The surface that this binder covers is built around a strand of the target, flanked by loops and touched at one side by a helix. It mixes oily patches with charged ones: isoleucines and alanines lie close to several glutamates, and an arginine sits near one end. The target is a branched-chain amino acid aminotransferase from an unclassified Sulfurospirillum, and the chain shown may be only one domain of it. Enzymes of this family move amino groups to and from leucine, isoleucine and valine. The binder is a minibinder of 64 residues.

No laboratory measurement stands behind what follows: structures were computed, and each effect was judged from a structure prediction model's own confidence in the interface.

Target sequence: MCLCFETIKIVDGVCENISFHQSRFNKTREKLFSSNQKIDLKNAIQAPLKGVYRAKVVYGNEIENIEIRAYEPRREFSRFLLKKADFEYAYKFLDRRALEQRHEGFDEVVFVKDELLTDTSIANIALLIDGVWKTPKSPLLKGTMRAKLLSDGMLQEENLSKSDIKIAQKFAIMNALMGFKILDNITIEEEN

Starting binder sequence: MILEEASFEYGDYYVYMKVFRDNNVLYALGLFESKTGDDPTILHFKINEEAAEVIERFIREKKT

Folding the sequences together gives this model.
Amino acid sequence: MCLCFETIKIVDGVCENISFHQSRFNKTREKLFSSNQKIDLKNAIQAPLKGVYRAKVVYGNEIENIEIRAYEPRREFSRFLLKKADFEYAYKFLDRRALEQRHEGFDEVVFVKDELLTDTSIANIALLIDGVWKTPKSPLLKGTMRAKLLSDGMLQEENLSKSDIKIAQKFAIMNALMGFKILDNITIEEEN
Amino acid sequence: MILEEASFEYGDYYVYMKVFRDNNVLYALGLFESKTGDDPTILHFKINEEAAEVIERFIREKKT
Repeated sequence: MCLCFETIKIVDGVCENISFHQSRFNKTREKLFSSNQKIDLKNAIQAPLKGVYRAKVVYGNEIENIEIRAYEPRREFSRFLLKKADFEYAYKFLDRRALEQRHEGFDEVVFVKDELLTDTSIANIALLIDGVWKTPKSPLLKGTMRAKLLSDGMLQEENLSKSDIKIAQKFAIMNALMGFKILDNITIEEEN
Repeated sequence: MILEEASFEYGDYYVYMKVFRDNNVLYALGLFESKTGDDPTILHFKINEEAAEVIERFIREKKT
């Protein structure tokens, strides 16, 4: 059984962007688990009233478990390794082994599929080109933060290649926990 | 529907536990808050009827 999960940021009792998480949760359950019984993520999550937490909701036809822990600071990201992706990750599967590629000496990978940039192992990406934040049209996984920022009109979908890295003014990564994070002084290097 | 719940102390933790049914599925929830002030952890997982009975008995024994 291929279980899926949602990672939801909780700030002072509020599940951030819950409607986007709910939408992905519903679509995944319908498509992969043939489930159309409504389960309300907000009601299922016991959100602590004070502080910043992450909730990991593991599910299939039904919720299997929820783990809520304090949100721990993330390491900085400065060196990225381009890696070819010959796999699919269109749903947020609990089994993340395909995303766990070797990148010794680097902080993260940026996956390339069919000659186009896609995602890091943990985040969607964006490039600032000619004053416009552009995000890959065909990412590996359609993240909830990406969906929100597209809905807000902050991002524009576009096919991006390795050559677009050279003309980009800025590089950003995004996921539900980090939000939209602009990274300065980074390198993106090709695999030998 | 909550079947059993209690708050109690266990070792270095303040603990809240419940067993409940939601959408016809049984769950156990535990909230663990360290007495030394660390942020709480909440664990919520699906259980079967046999596990529910064991956990409900444990919770009942912890009531004051």

In the starting model, the binder's fourth strand ran alongside target residues 64 to 70. Binder Ile42, His44 and Lys46 made backbone hydrogen bonds with target Ile68, Ile66 and Glu64, and Lys46 also formed salt bridges with target Glu62 and Glu64. On the third strand, Val25 lay against Glu62, Tyr27 against Ile63 and Leu29 against Gln46. The Tyr27 side chain also hydrogen-bonded to the backbone of Ile63. In the loop between these strands, Asp39 and Pro40 met Ala70 and Tyr53. This starting binder was the first template. A design predicted to improve on the template replaced it.

## Design 1: p.Asn23Val

Asn23 sits in a binder loop, where it only grazed target Gln37, Lys38 and Ile39. The change replaced its polar side chain with a branched, nonpolar one.

Variant p.Asn23Val was predicted to be strongly affinity-lowering, and the template was kept. The model could not place the altered binder with confidence, so no new contacts can be read. Asn23's light contacts do not explain so large a drop.

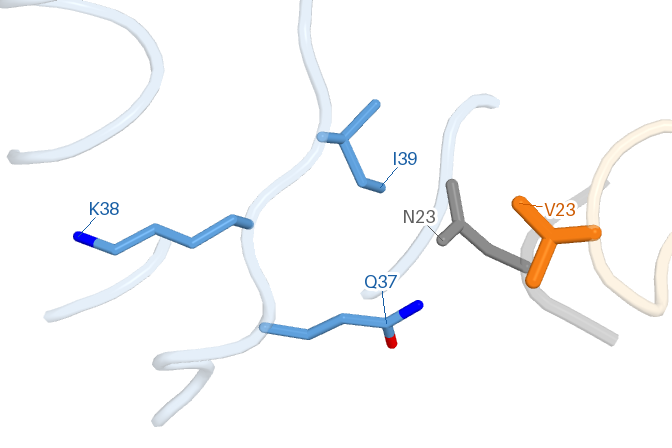
The p.Asn23Val change, with the old side chain in gray, the new one in orange and target residues Gln37, Lys38 and Ile39 in blue. In every panel, a dashed line is a polar contact in that particular model; only those that persist from model to model count as bonds in the text.

## Design 2: p.Val25His

Val25, on the binder's third strand, rested against target Glu62. The change put a larger, polar ring in place of a compact nonpolar side chain.

In simulations of the complex with the target, the p.Val25His variant was predicted to bind far less favorably than the template, which stayed in place. No reliable arrangement emerged for His25. The likely reason is the loss of a nonpolar side chain at this position.

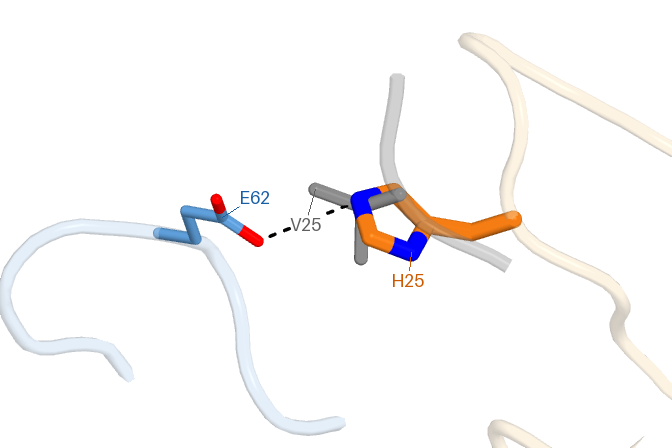
The p.Val25His change beside target residue Glu62.

## Design 3: p.Asn23Lys

This design returned to Asn23 and its slight contacts with target Gln37, Lys38 and Ile39. Here the replacement was long and positively charged.

From what the model said, p.Asn23Lys likely diminished binding, and by a wide margin, so the template was unchanged. The position of Lys23 was too uncertain to interpret. One plausible factor is the positive charge of target Lys38, which would repel another lysine, but the contacts do not settle the matter.

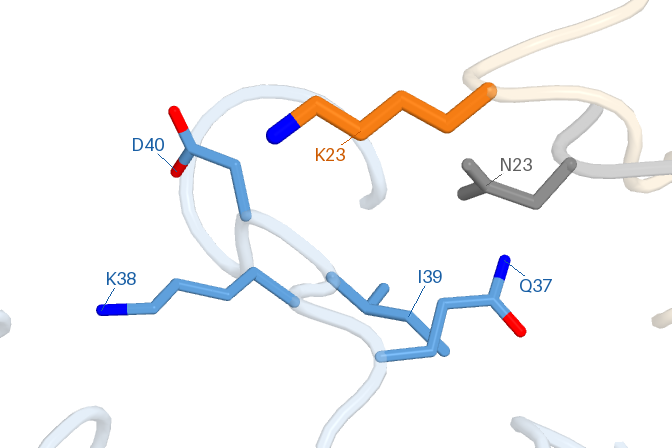
The p.Asn23Lys change near target residues Gln37, Lys38, Ile39 and Asp40.

## Design 4: p.Asn23Ser

Asn23 was changed once more, this time to serine, which is polar like asparagine but smaller. The contacts at stake were the same faint ones with target Gln37, Lys38 and Ile39.

After p.Asn23Ser, the binder was predicted to show a large loss in affinity relative to the template, which was retained. Again the model gave no trustworthy placement. Nonpolar, charged and small polar replacements had now all failed in prediction, so the position may need asparagine itself, perhaps to hold the loop's shape; the contacts cannot confirm this.

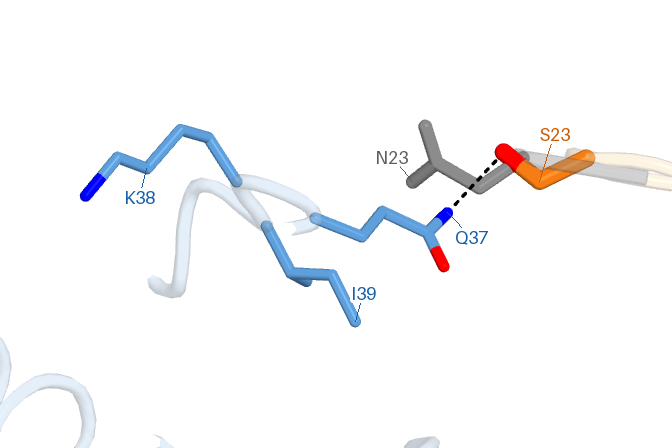
The p.Asn23Ser change near target residues Gln37, Lys38 and Ile39.

## Design 5: p.Asn23Glu/p.Lys46His

Two changes came together. Asn23, which skimmed target Gln37, Lys38 and Ile39, became glutamate. Lys46, on the fourth strand, became histidine; the lysine had lain against target Glu62 and Glu64, formed salt bridges with both, and hydrogen-bonded with Glu64 through its backbone.

Variant p.Asn23Glu/p.Lys46His was predicted to be strongly affinity-lowering, and neither change was carried forward. The new contacts could not be modelled with confidence. Histidine carries a full positive charge much less reliably than lysine, which probably weakened the attraction to the two glutamates, but the pair does not show how much each change contributed.

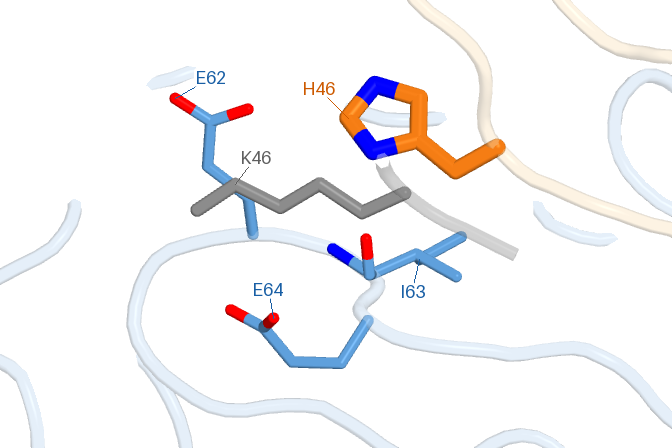
The p.Lys46His change facing target residues Glu62, Ile63 and Glu64.

## Design 6: p.Phe45Arg/p.Lys46Glu

Two neighbors on the fourth strand changed. Phe45 had rested against target Asn65, and Lys46 had its salt bridges with Glu62 and Glu64. The aromatic residue became a positive one, and the positive residue a negative one.

In simulations of the complex with the target, the p.Phe45Arg/p.Lys46Glu variant was predicted to bind far less favorably than the template, which remained. The model did not settle on a dependable interface. Glu46 would put negative charge opposite two negative target residues, a likely source of repulsion, though the share owed to Arg45 is unknown.

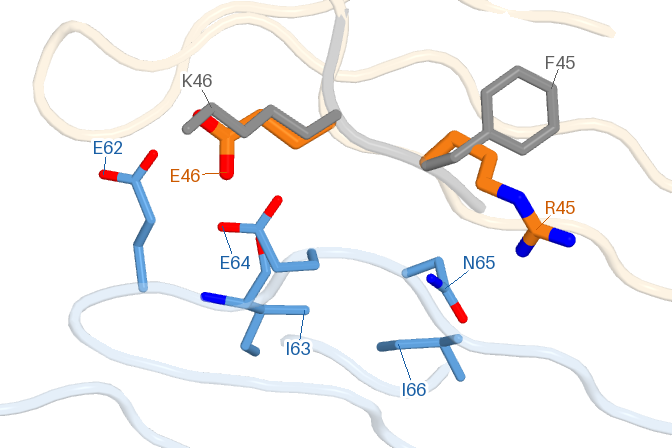
The p.Phe45Arg and p.Lys46Glu changes, laid onto the template's pose, with target residues Glu62, Ile63, Glu64, Asn65 and Ile66.

## Design 7: p.Ile42Phe

Ile42, early in the fourth strand, lay against target Gln46, Pro48 and Ile68 and shared backbone hydrogen bonds with Ile68. The change kept the position nonpolar but added an aromatic ring.

From what the model said, p.Ile42Phe likely diminished binding severely, and the template stood. Phe42 had no clear position in the prediction. Since oiliness was preserved, the extra bulk is the likelier problem.

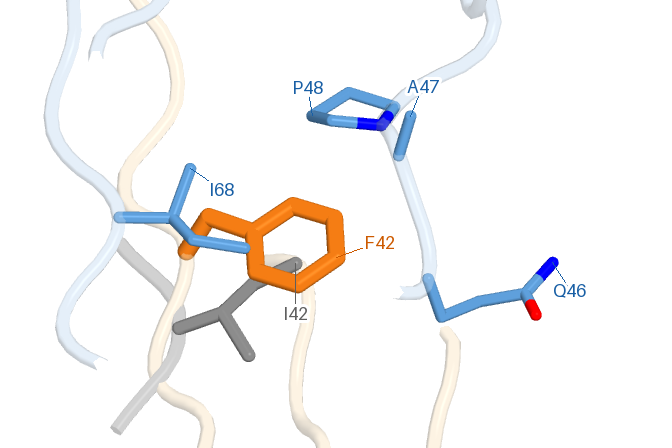
The p.Ile42Phe change among target residues Gln46, Ala47, Pro48 and Ile68.

## Design 8: p.Pro40His

Pro40, in the loop before the fourth strand, rested against the aromatic ring of target Tyr53. The change exchanged a rigid, nonpolar residue for a more flexible, polar one.

After p.Pro40His, the binder was predicted to show a large loss in affinity relative to the template, which was not replaced. His40's contacts could not be assigned. Losing proline's stiffness, its nonpolar surface or both may account for the result.

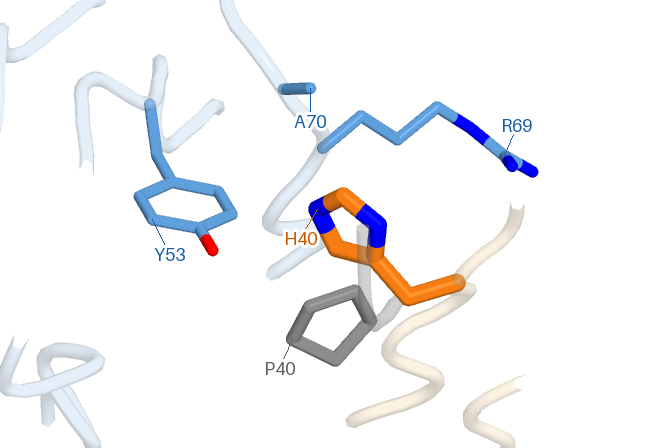
The p.Pro40His change, laid onto the template's pose, near target residues Tyr53, Arg69 and Ala70.

## Design 9: p.His44Met

His44, in the middle of the fourth strand, lay against target Ile66 and hydrogen-bonded with it backbone to backbone. The change swapped a polar ring for a long, flexible, nonpolar chain.

Variant p.His44Met was predicted to be strongly affinity-enhancing, and it became the new template. Met44 kept both the backbone hydrogen bonds and the contact with Ile66. A nonpolar side chain probably suits the oily isoleucine better than histidine does.

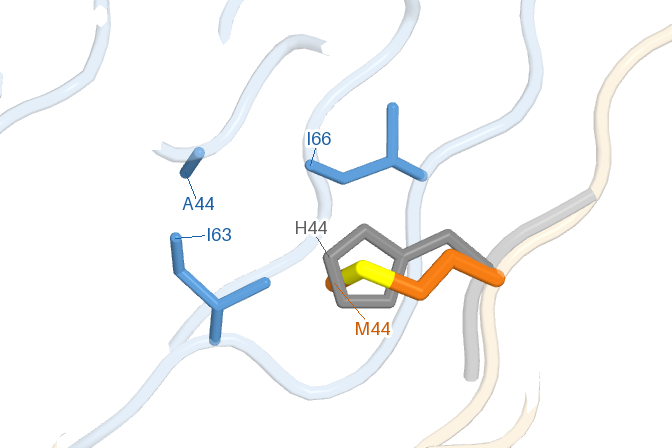
The p.His44Met change near target residues Ala44, Ile63 and Ile66.

## Design 10: p.Ile42Val

With Met44 in place, Ile42 touched target Pro48 and Ile68 and kept its backbone hydrogen bonds with Ile68. The change trimmed the side chain slightly while leaving it branched and nonpolar.

In simulations of the complex with the target, the p.Ile42Val variant was predicted to bind more favorably than the template, and Val42 was carried forward. Its listed contacts were the same as isoleucine's, so they do not explain the gain. A slimmer side chain may simply fit more easily here, in keeping with the poor prediction for phenylalanine.

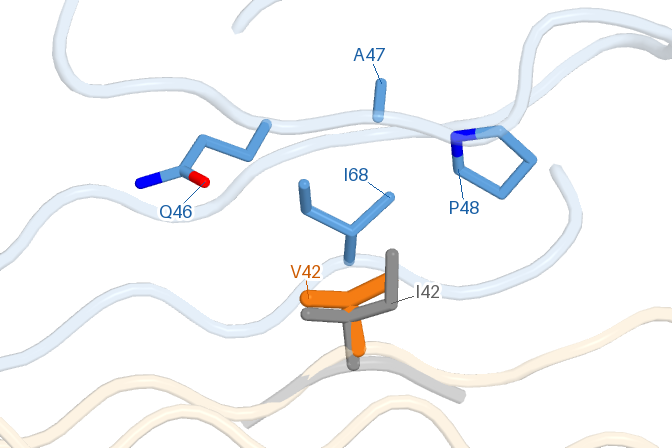
The p.Ile42Val change among target residues Gln46, Ala47, Pro48 and Ile68.

## Design 11: p.Glu33Gln/p.Asp39Ile

Two negative charges were removed together. Glu33, on the third strand, had no lasting contact with the target. Asp39, in the loop before the fourth strand, lay against target Tyr53 and Ala70.

From what the model said, p.Glu33Gln/p.Asp39Ile likely diminished binding by a large amount, and both changes were dropped. Ile39 still met Tyr53 and Ala70, and Gln33 still met nothing. Elsewhere, binder Lys18 lost a hydrogen bond to target Gln46, and Val42 lost its contact with Pro48. Those losses may contribute, but the two changes cannot be told apart.

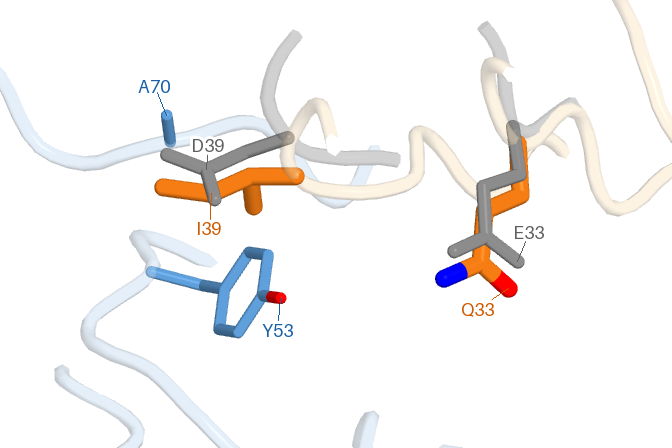
The p.Glu33Gln and p.Asp39Ile changes, with target residues Tyr53 and Ala70.

## Design 12: p.Phe45Lys

Phe45, on the fourth strand, now made only slight contact with target Glu64 and Asn65. The change replaced its aromatic ring with a positively charged chain.

After p.Phe45Lys, the binder was predicted to show a large loss in affinity relative to the template, which was left alone. Lys45 could not be located reliably. Positive charge near Glu64 might have seemed helpful, so the loss of the nonpolar ring probably mattered more, although the old contacts were too slight to prove it.

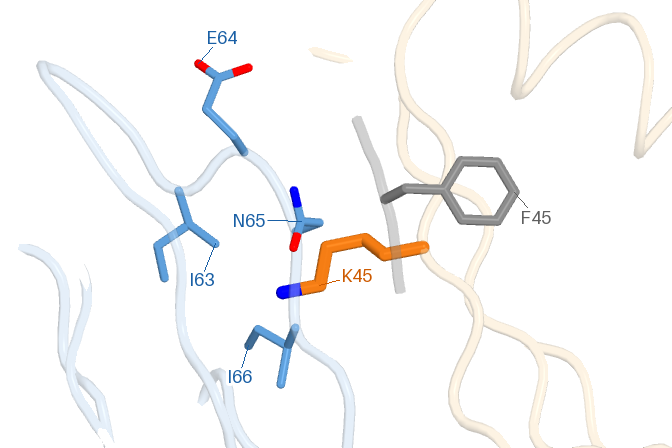
The p.Phe45Lys change, laid onto the template's pose, near target residues Ile63, Glu64, Asn65 and Ile66.

## Design 13: p.Asp22Ile

Asp22, on the binder's second strand, had no steady contact with the target. The change replaced its negative charge with a branched, nonpolar side chain.

Variant p.Asp22Ile was predicted to be affinity-enhancing, and it became the template. Ile22 now lay against target Ala44, in the helix, and Asn23 gained a side-chain hydrogen bond to the backbone of Lys38. Lys46 lost its packing against Glu62. The new nonpolar contact with Ala44 is a likely reason for the gain.

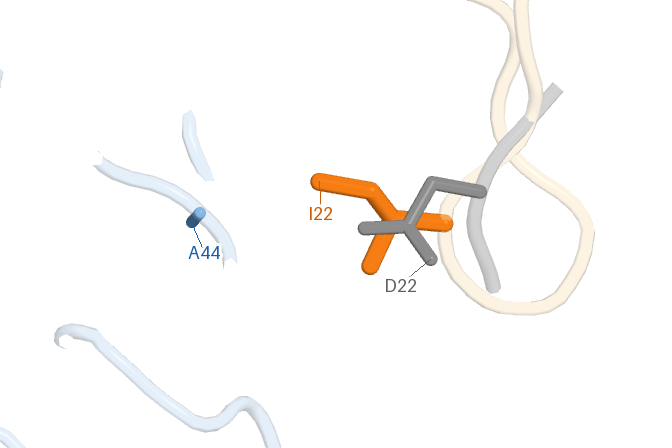
The p.Asp22Ile change beside target residue Ala44.

## Design 14: p.Met44Leu/p.Asn48Ser

Met44, lying against target Ile66 and bonded to it through the backbone, became leucine. In the same design, Asn48, a loop residue with no steady target contact, became serine.

In simulations of the complex with the target, the p.Met44Leu/p.Asn48Ser variant was predicted to bind less favorably than the template, so neither change was kept. Leu44 held the same contacts with Ile66, and Ser48 made none. Leucine's shorter reach may be less suitable, but the contacts show no clear cause and the pair leaves the blame undivided.

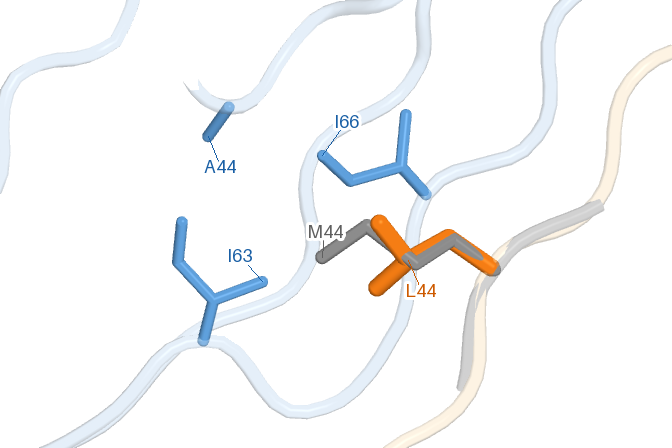
The p.Met44Leu change near target residues Ala44, Ile63 and Ile66.

## Design 15: p.Lys46Arg

Lys46 formed salt bridges with target Glu62 and Glu64, lay against Glu64, and hydrogen-bonded with it through the backbone. The change kept the positive charge but altered the group that carries it.

From what the model said, p.Lys46Arg likely had next to no effect on binding, and the template kept its lysine. Arg46 touched both glutamates and preserved the backbone bond, but its salt bridge was with Glu64 alone. Retaining the positive charge probably explains the near-equal result.

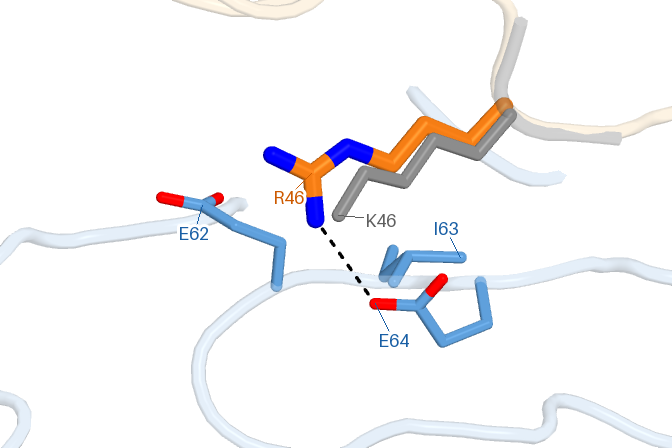
The p.Lys46Arg change facing target residues Glu62, Ile63 and Glu64.

## Design 16: p.Ile22Leu/p.Asp39Met

Ile22, resting against target Ala44, became leucine, a side chain of the same size but different branching. Asp39, which met target Ala70, became methionine, which is longer and nonpolar.

After p.Ile22Leu/p.Asp39Met, the binder was predicted to show a gain in affinity over the template, and both changes were carried forward. Leu22 kept its contact with Ala44, while Met39 reached Gly51, Tyr53 and Ala70. Lys46 regained its packing against Glu62, but Asn23 lost its contact with Gln37 and its hydrogen bond to the Lys38 backbone. Met39's wider nonpolar contact may have helped, though the changes were not tested separately.

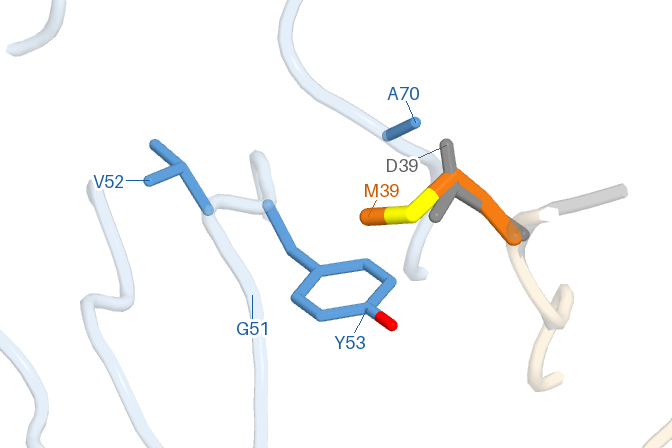
The p.Asp39Met change among target residues Gly51, Val52, Tyr53 and Ala70.

## Design 17: p.Leu29Gln/p.Met44Val

Leu29, on the third strand, lay against target Gln46 and became glutamine. Met44, set against target Ile66, became valine, which is shorter and branched.

Variant p.Leu29Gln/p.Met44Val was predicted to be affinity-lowering, and the template held. Gln29 only skimmed Gln46, whereas Val44 kept its contact and backbone bonds with Ile66. The weakened contact at position 29 is one possible reason, but valine's shorter side chain could also have contributed.

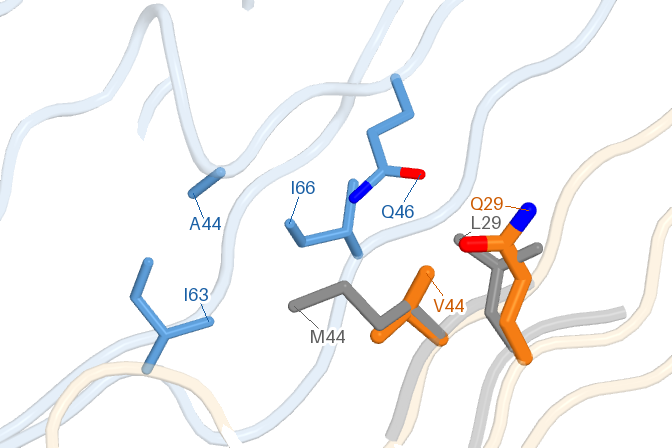
The p.Leu29Gln and p.Met44Val changes, with target residues Ala44, Gln46, Ile63 and Ile66.

## Design 18: p.Leu22Val/p.Val25Asn

Leu22, in contact with target Ala44, became the smaller valine. Val25, resting against target Glu62, became asparagine, which is polar.

In simulations of the complex with the target, the p.Leu22Val/p.Val25Asn variant was predicted to bind far less favorably than the template, and both changes were discarded. Val22 lost steady contact with the target. Asn25 gained a hydrogen bond to Glu62, but Tyr27 no longer lay against Ile63, and Lys46 lost both its packing and its salt bridge with Glu62. One new polar bond probably did not repay those losses, whose origin cannot be assigned to either change.

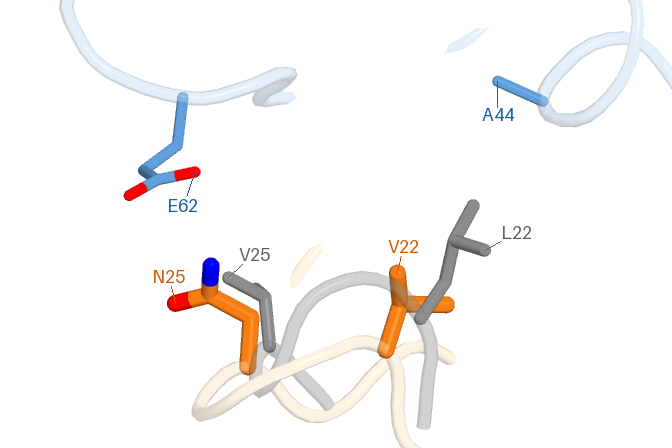
The p.Leu22Val and p.Val25Asn changes, with target residues Ala44 and Glu62.

## The final design

The best design overall was therefore the one formed at Design 16. It differed from the starting binder by p.Asp22Leu, p.Asp39Met, p.Ile42Val and p.His44Met, and was predicted to bind far more favorably.

Final binder sequence: MILEEASFEYGDYYVYMKVFRLNNVLYALGLFESKTGDMPTVLMFKINEEAAEVIERFIREKKT

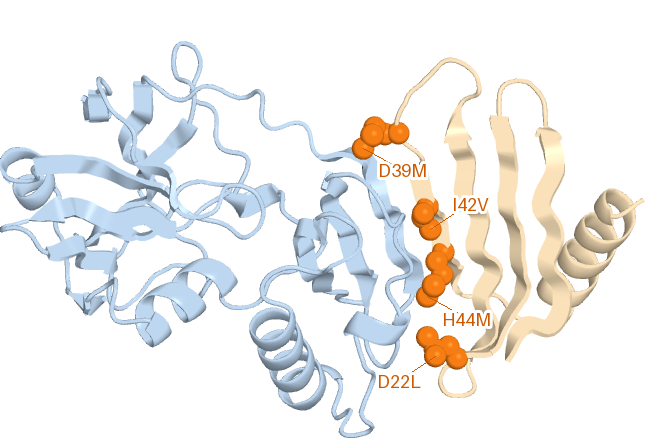
The whole final complex, with the target in pale blue, the binder in pale orange and the side chains that differ from the start as orange spheres.

## What this target wants from a binder

The predictions favored a fourth strand that pairs with target residues 64 to 68 and carries a different kind of side chain at each key position. Position 42 favored a slim, branched, nonpolar residue: valine was preferred to isoleucine, and phenylalanine fared badly. Position 44, facing Ile66, favored methionine over histidine; leucine and valine also looked weaker, though each was tested alongside another change. Position 46, facing Glu62 and Glu64, favored positive charge, with lysine and arginine nearly equal. Histidine and glutamate appeared only in failing pairs, so the case against them is suggestive. Phe45 was best left aromatic, since lysine alone was predicted to be harmful, as was arginine in a pair.

Around that strand, the predictions favored nonpolar contacts. Position 22 gained from isoleucine in place of aspartate, which let it meet Ala44, and leucine served well in a winning pair. At position 39, methionine belonged to that same pair, while isoleucine belonged to a losing one, so a nonpolar residue there is no guarantee. Pro40 was preferred to histidine beside Tyr53. Val25 was best kept nonpolar, as histidine alone and asparagine in a pair both did poorly, and Leu29 probably deserves the same caution.

Asn23 calls for the most restraint. Valine, lysine and serine were each predicted to be strongly harmful there, and glutamate failed in a pair, even though the asparagine made little contact in the starting model. For this target, the predictions favor matching oily side chains to Ala44, Ile66 and Ile68, keeping positive charge opposite the glutamates, and avoiding added bulk at position 42 or any substitution at Asn23.